Designing a minibinder against a ProQ/FINO family protein

Let's begin with a phenylalanine, an aromatic ring on a helix otherwise rich in charged and polar side chains. It belongs to our target, a ProQ/FINO family protein from Methylobacterium.

Here is the target: MPAPVMTAETAALSAPETARPRAKPAQSLRLWTRSRGPVVARGSVLERARELNALLLAPIGVLPAAEGEPVRPFRIGIGAEIVARRRPEVEIDTCKRAIRDYSRSFTYRFATAQPDAMRHDLGGHPVEPVSDADRRFAQHSCQVDQERSRRRKAAALAEAAMSGIEPGSAGAHAPAEAVRR

And here is our 66-residue starting binder: MYTEREKEILEKFKDDFSLAYLENLLDIVSKSEDKEENLYFLEDILERLKDADDKEEIIEKYDKEN

In silico complex, binder last:
């Protein structure tokens, strides 16, 4: 599990192994079991939430409006409710893209994957837990991004070591992969 | 058993990922309550991952854990 307070970029690469019992049924494997505390909005997920609210006749309570407010996973079917509240000049597809831009963010999917994750109505009230299958998919999507971030950091560190962090002389050859075993 | 959308995803990515990986993810998505959105996100994830230098290691880690 990643470190305590999570934003997308700072949370990468902290997912230790916790459970491993079964061999086959994919839904039962290795769901995260420890809550990371409240997943809150800042940076790009907050900007996406504000951009979505700006398309609507009035802000909706499920979206964070300020830094530090929780990121709340949406109830099933909320998209049609949000689209119905768009400003008259906003096209349906524009609104749908804004919904997807927000909900595909790492922070939103990280919130969705939490063991205590709830889905929320338009007002921001919890209505049901996120199902295990939805949690598993959200978790996998986070793990893809976390593993890619971890590997990019490792490659950058290896390249810096080969290129000379104490540069003065080296740096003509920096085959990043030569360091790995 | 697979819908037309699911078959499209399988066919589009069969040369990029193992069948076991694809079928496992489709099984998870088929059981999810947010299916339409999760199919969109699955395709988005697979598009980003298929050209990644670290694709095989990510899949190997996933398969090992399953």
């Amino acid at each position: 599990m990643p470190a305590p307070v999570m934003t997308a970029e700072t949370a990468a690469l902290s997912a230790p192994e916790t459970a491993r019992p079964r061999a086959k049924p994919a839904q039962s494997l290795r769901l995260w079991t420890r809550s990371r505390g409240p997943v809150v909005a800042r940076g790009s997920v907050l900007e996406r939430a504000r951009e979505l609210n700006a398309l609507l006749l009035a802000p909706i309570g499920v979206l964070p409006a300020a830094e530090g407010e929780p990121v709340r996973p949406f109830r099933i079917g909320i998209g049609a409710e949000i689209v119905a509240r768009r400003r008259p000049e906003v096209e349906i597809d524009t609104c749908k893209r804004a919904i997807r831009d927000y909900s595909r963010s790492f922070t939103y999917r990280f919130a969705t994957a939490q063991p205590d994750a709830m889905r929320h109505d338009l007002g921001g009230h919890p209505v049901e837990p996120v199902s295990d299958a939805d949690r598993r998919f959200a978790q996998h999507s986070c793990q893809v991004d976390q593993e890619r971030s971890r590997r990019r950091k490792a490659a950058a560190l290896a390249e810096a070591a080969m290129s000379g962090i104490e540069p003065g002389s080296a740096g003509a050859h920096a085959p990043a992969e030569a360091v790995r075993r | 058993m697979y819908t037309e959308r699911e078959k499209e995803i399988l066919e589009k990515f069969k040369d990029d990922f193992s069948l076991a990986y694809l079928e496992n993810l489709l099984d998870i998505v088929s059981k999810s309550e947010d299916k339409e959105e999760n199919l969109y996100f699955l395709e988005d994830i697979l598009e980003r991952l298929k050209d990644a230098d670290d694709k095989e290691e990510i899949i190997e880690k996933y398969d090992k854990e399953n």

That ring is the target's F137, and binder helices 2 and 3 gather around it. Farther along the target helix come H140 and V144, then E147, R148 and R151, which meet binder helix 4 and the loop before it. All structures and outcomes here are computed rather than measured, so they may be mistaken. Each variant makes replacements in the best binder so far, which I call the template, and is compared with it.

1. We start with N24M in helix 2, where the asparagine only grazes target A26. Think of N24M as a predicted downgrade to binding. The variant has no reliable pose, and so faint an original contact doesn't explain the loss.

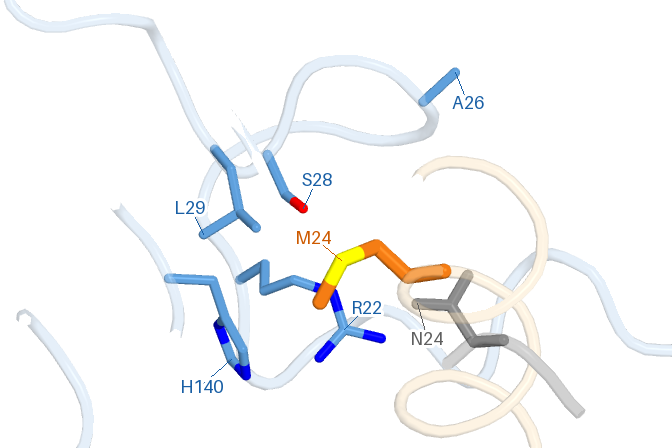
N24M near target A26, L29 and H140, with the old side chain gray, the new one orange and target residues blue. In every panel, a dashed line is a polar contact in that particular model; the discussion ignores those that don't recur across predictions.

2. Y21F removes the hydroxyl from a helix 2 tyrosine that rests against target H140 and hydrogen-bonds to it. For this variant, predicted binding deteriorates sharply. No dependable pose emerges, but since phenylalanine keeps the ring, I infer that the hydrogen bond matters.

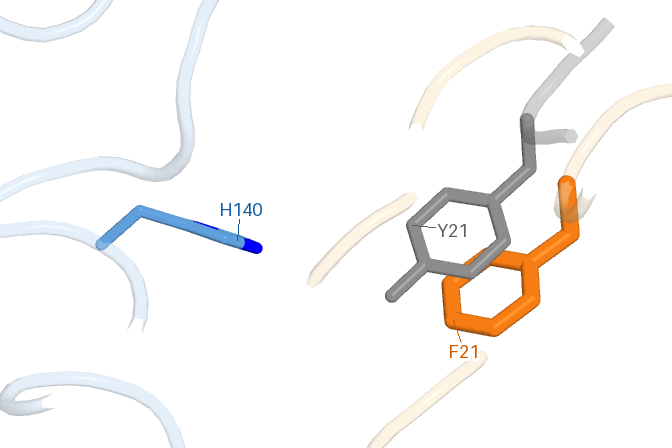
Y21F beside target H140.

3. Next come E33Q and K61L. Loop residue E33 touches target I76 and S131 and makes a backbone hydrogen bond to D134, though its charge lies near that acid and E128. In helix 4, K61 forms a salt bridge with target E147. If I had to sum up the prediction in a word, it'd be worse. The binder can't be placed with confidence; perhaps losing the bridge outweighs any relief from repulsion.

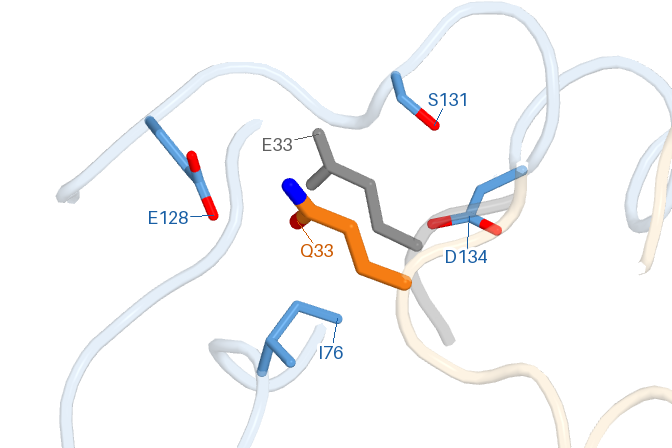
E33Q among target I76, E128, S131 and D134.

4. Now take N38Q with E57K. In helix 3, N38 hydrogen-bonds to target D134 and leans on F137, while E57 in helix 4 pairs with target R151. Summary for this variant: a large predicted setback. There is no trustworthy pose, and the longer amide, the reversed charge or both could be responsible.

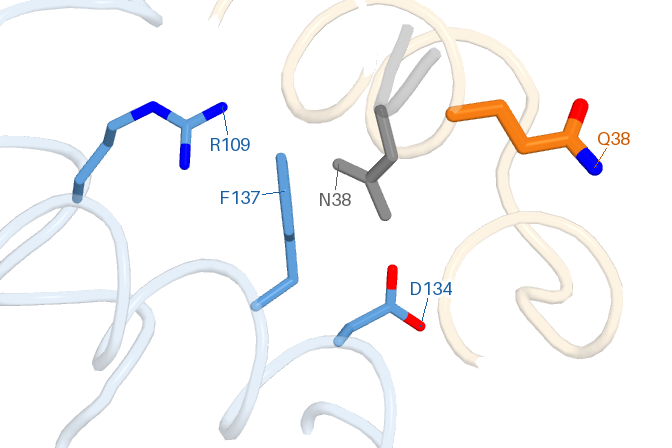
N38Q laid onto the template's pose, with target R109, D134 and F137.

5. D54I replaces a loop aspartate that bridges to target R148 and touches R151, and E65Y replaces a helix 4 glutamate near target E17. This variant's engagement with the target is expected to fade. Its placement is uncertain, though the forfeited salt bridge is one plausible cost.

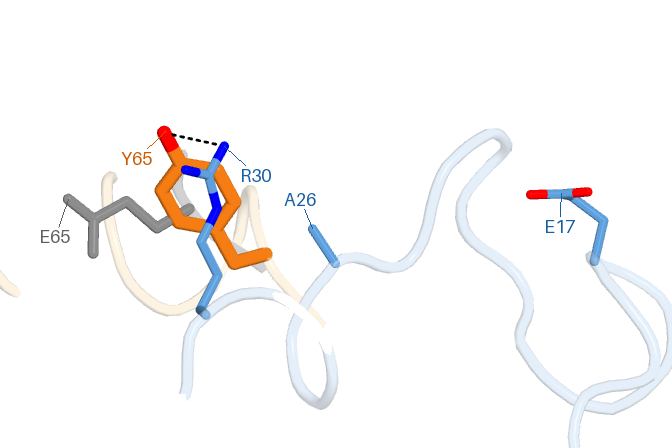
E65Y with target E17, A26 and R30.

6. D54F changes that same partner of target R148, alongside D63E, at a helix 4 position with no lasting target contact. Think of this pair as a predicted upgrade to binding; both enter the template. F54 lies against target V144, E147, R148 and R151, while E63 stays uninvolved. The pose shifts, giving binder S32 a hydrogen bond to target D134 and loosening some helix 2 packing. Long charged side chains have hydrocarbon stems that a ring can cover, so I suspect F54, although it isn't tested alone.

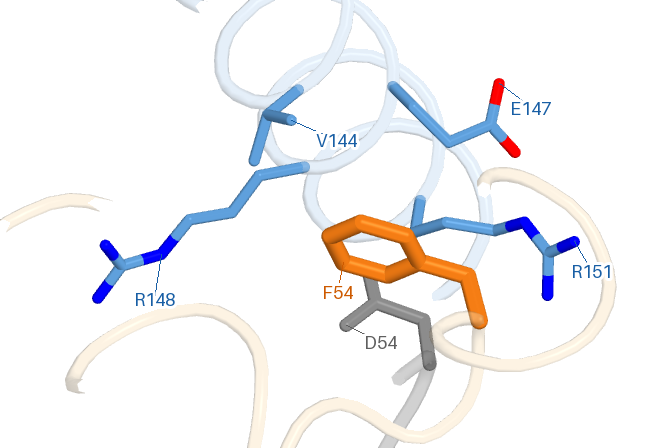
D54F with target V144, E147, R148 and R151.

7. In helix 3 we try F41W and R48E. F41 nestles against target S103, R104 and F137; R48 bridges to target D145 but sits near R109 and R148. For this variant, modelled binding deteriorates greatly. W41 meets target R104, R109 and F137, and E48 pairs with target R148, yet the binder shifts, and its S32 and N38 lose their hydrogen bonds to target D134. Attractive local contacts may be costing better ones elsewhere.

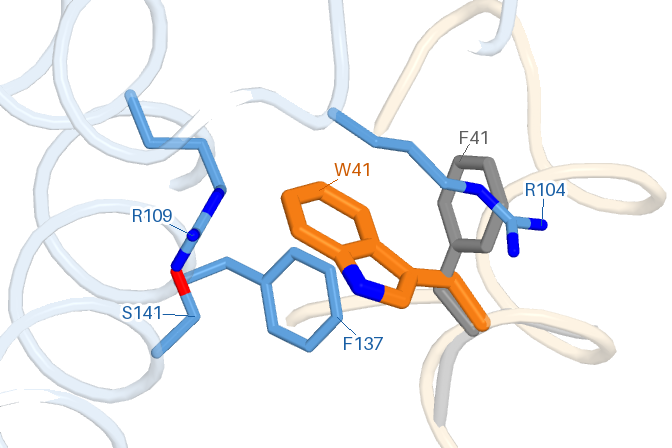
F41W with target R104, R109, F137 and S141, the old binder laid onto the new pose.

8. Here E57K comes alone. The glutamate bridges to target R151 but, in this template, also lies near target E147. In a word, the prediction is better, and we keep K57. The lysine packs and forms a salt bridge with target E147, despite nearby R150, and binder L25 and I58 regain target H140 and V144, respectively. Turning repulsion into attraction probably explains the gain. It also casts suspicion on N38Q in variant 4, though that template differs.

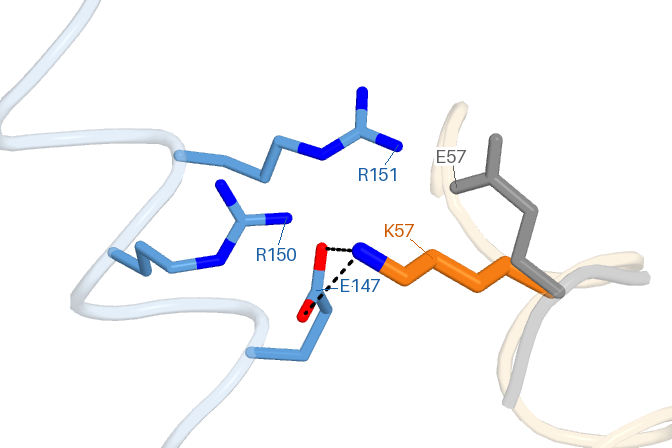
E57K with target E147, R150 and R151.

9. F41W returns, now with D44K in the same helix. F41 touches target S103, R104 and F137, and D44 pairs with that same R104. Summary for this pair: a major computed setback. No convincing pose results. Lysine would face a positive arginine, and both tryptophan variants fare badly, so charge and bulk are each suspects.

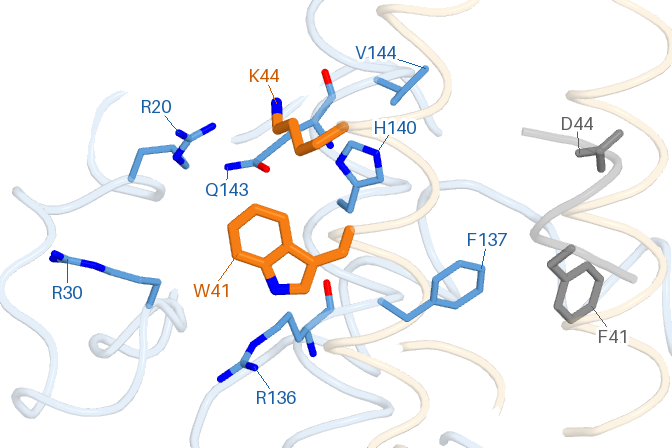
F41W and D44K laid onto the template's pose, with target residues including R136, F137 and H140.

10. N38R replaces the asparagine that contacts target D134 and F137. The variant's predicted engagement fades steeply, leaving no settled pose. You might expect arginine to welcome an aspartate, but together with the glutamine result, this suggests a spot that needs a short, precisely placed side chain.

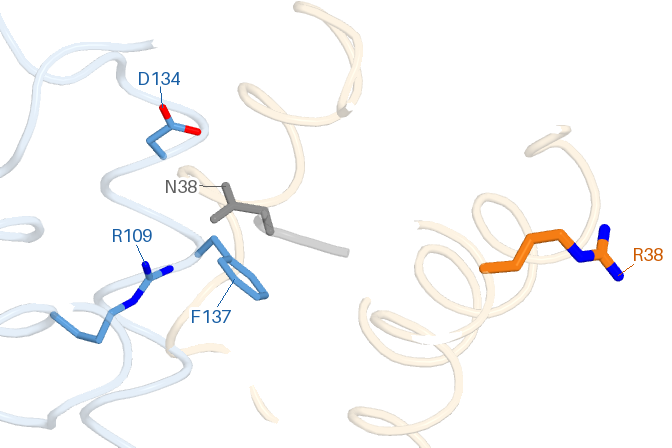
N38R laid onto the template's pose, near target R109, D134 and F137.

11. Staying in helix 3, we combine I45L and R48S. I45 touches target F137 and S141; R48 bridges to target D145, close to R104 and R148. Think of these as an upgrade to modelled binding, and both carry forward. L45 now meets target V144, S48 hydrogen-bonds to target R148, and binder F41 trades target S103 for S141. Less crowding of positive charges, a better hydrophobic fit or both could account for it.

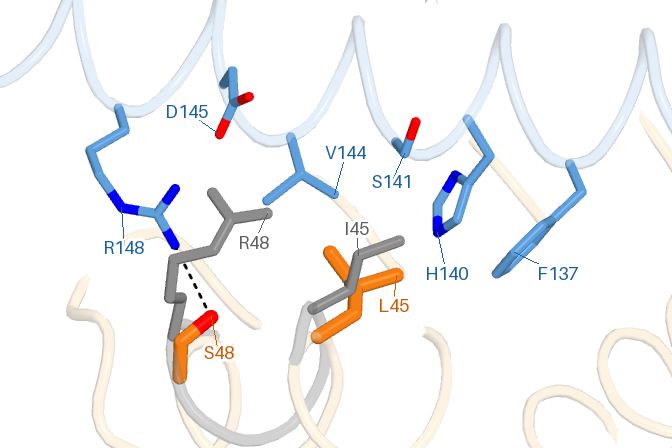
I45L and R48S with target F137, S141, V144, D145 and R148.

12. Consider S32N with I58R. The loop serine hydrogen-bonds to target D134, and the helix 4 isoleucine covers target V144 and E147. For this variant, binding is predicted to deteriorate severely. Without a credible pose I can only speculate: arginine may bury a charge against valine, or asparagine may overreach the serine's hydrogen bond.

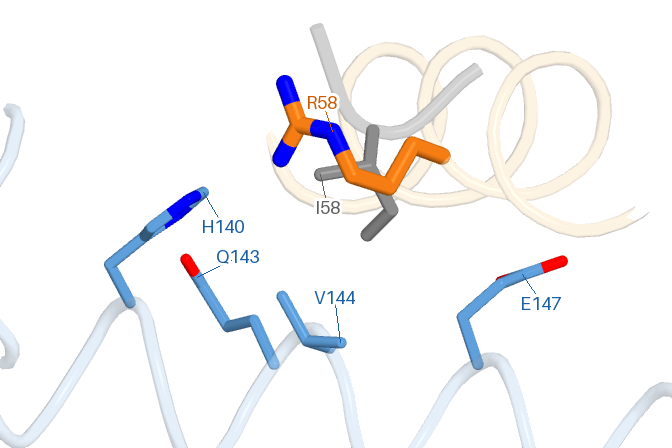
I58R laid onto the template's pose, with target H140, Q143, V144 and E147.

13. Y21L replaces the tyrosine bonded to target H140, and D53S changes a loop residue that just brushes target R151. If I had to sum up the prediction, it'd be much worse. The pose is unresolved. Leucine lacks both ring and hydroxyl, so variant 2 makes Y21L the likelier cause.

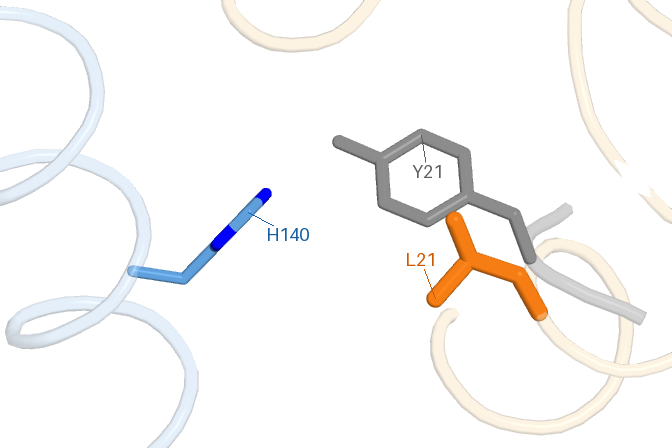
Y21L laid onto the template's pose, beside target H140.

14. I28K puts a charge into helix 2, where isoleucine lies across target A133, R136 and F137. Summary for I28K: a large setback in predicted binding. The binder adopts a different pose, with K28 touching target I165 and hydrogen-bonding to the backbone of E166. Presumably the original patch accommodates lysine poorly, being partly hydrophobic and already positive.

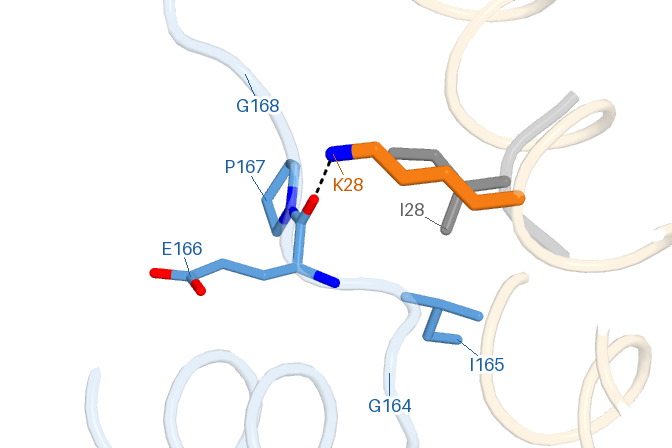
I28K near target I165, E166 and P167, the old binder laid onto the new pose.

15. Now we have D53N and E63M. D53 only skims target R151, and E63 has no persistent partner on the target. This variant's computed engagement falls away sharply. The pose shifts, but N53 still skims that arginine and M63 finds no steady contact, so the contacts don't explain the result.

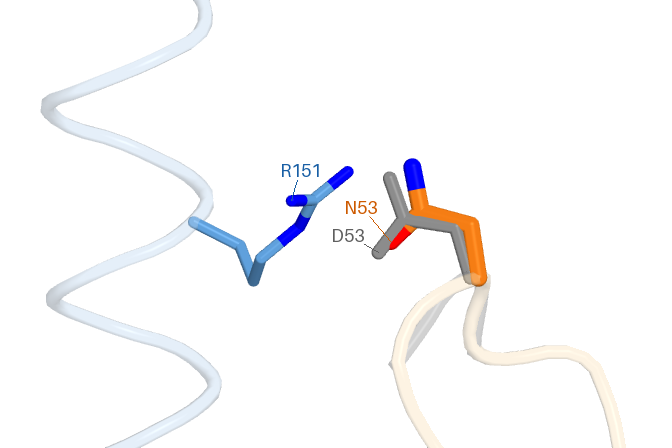
D53N near target R151, the old binder laid onto the new pose.

16. L25T alters a helix 2 leucine resting on target H140, while F54M replaces the ring spanning target V144, E147, R148 and R151. Think of the pair as an expected downgrade to binding. In a different pose, T25 touches and hydrogen-bonds to target H140, but M54 holds no steady contact. Losing the ring's broad packing may outweigh the new bond.

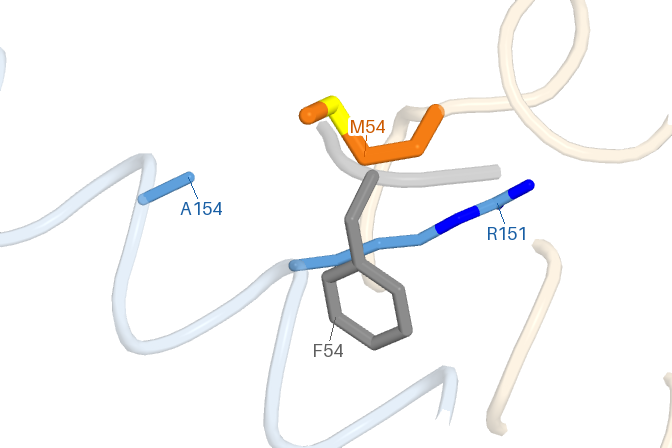
F54M with target R151 and A154, the old binder laid onto the new pose.

17. D53E lengthens the loop aspartate at the fringe of target R151. For this variant, predicted binding persists about unchanged, and the template keeps D53. E53 makes no regular target contact, and preserving charge at the periphery plausibly disturbs little.

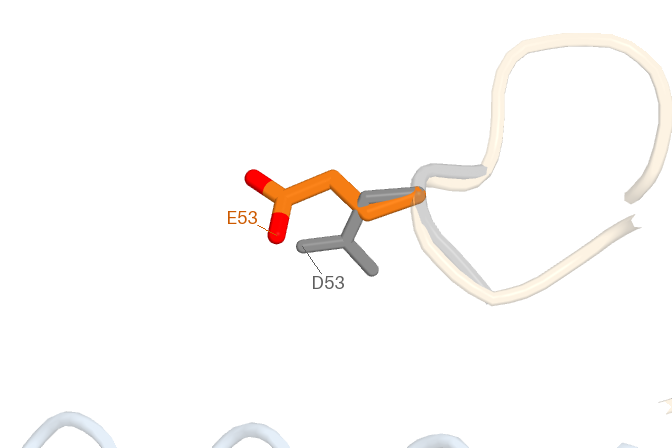
D53E, the old binder laid onto the new pose, with no target residue close enough to draw.

18. I28V trims the side chain over target A133, R136 and F137, and L45Y enlarges the one on target V144. Put briefly, the prediction is far worse. V28 keeps target R136 and F137 but loses A133; Y45 hydrogen-bonds to target H140 and lies against it, S141 and V144. Lost packing or added bulk might hurt, but these contacts don't readily explain so large a drop.

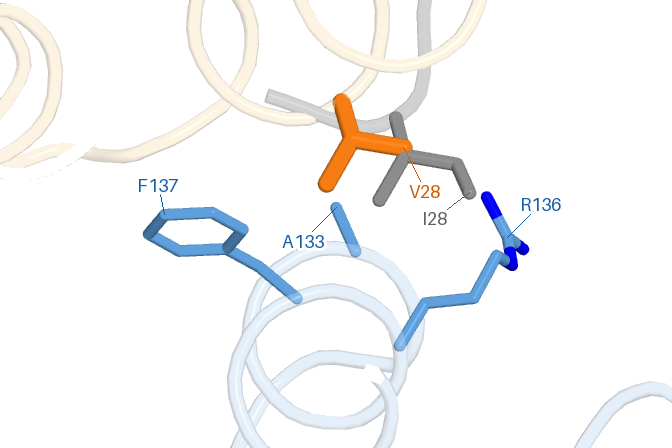
I28V with target A133, R136 and F137.

The best design overall is variant 11, carrying I45L, R48S, D54F, E57K and D63E. It is predicted to bind far better than the start, with a confidently modelled interface.

Here is its sequence: MYTEREKEILEKFKDDFSLAYLENLLDIVSKSEDKEENLYFLEDLLESLKDADFKEKIIEKYEKEN

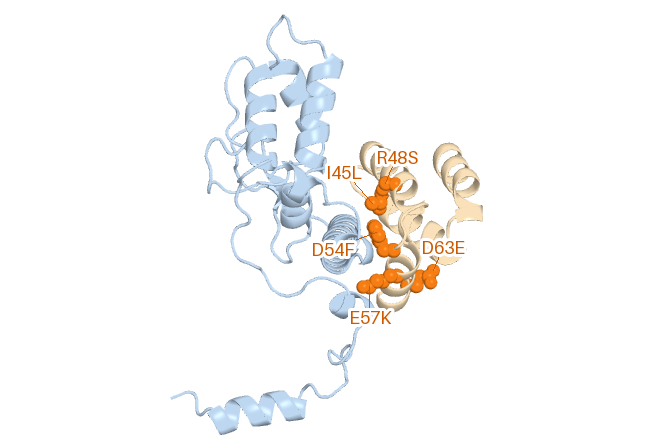
The final complex, with the target pale blue, the binder pale orange and side chains that differ from the start as orange spheres.

So what does this target want? The predictions favor hydrophobic cover along its helix: binder I28, V29, F41 and L42 around target F137, and binder L45, I58 and an aromatic F54 around target V144. They favor particular polar partners too, with a tyrosine at binder position 21 for target H140, and the short S32 and N38 for target D134. Among the charges, the preferred design offers an acid at 44 to target R104, a lysine at 57 to target E147 and a small, neutral serine at 48 to target R148.

The predictions argue most directly against removing the binder's Y21 hydroxyl, or placing lysine at 28 or arginine at 38. From paired replacements, and so less certainly, they also discourage larger rings at 41 and 45 and positive charges at 44 and 58. Throughout, they favor new contacts that leave the binder well seated along the target helix.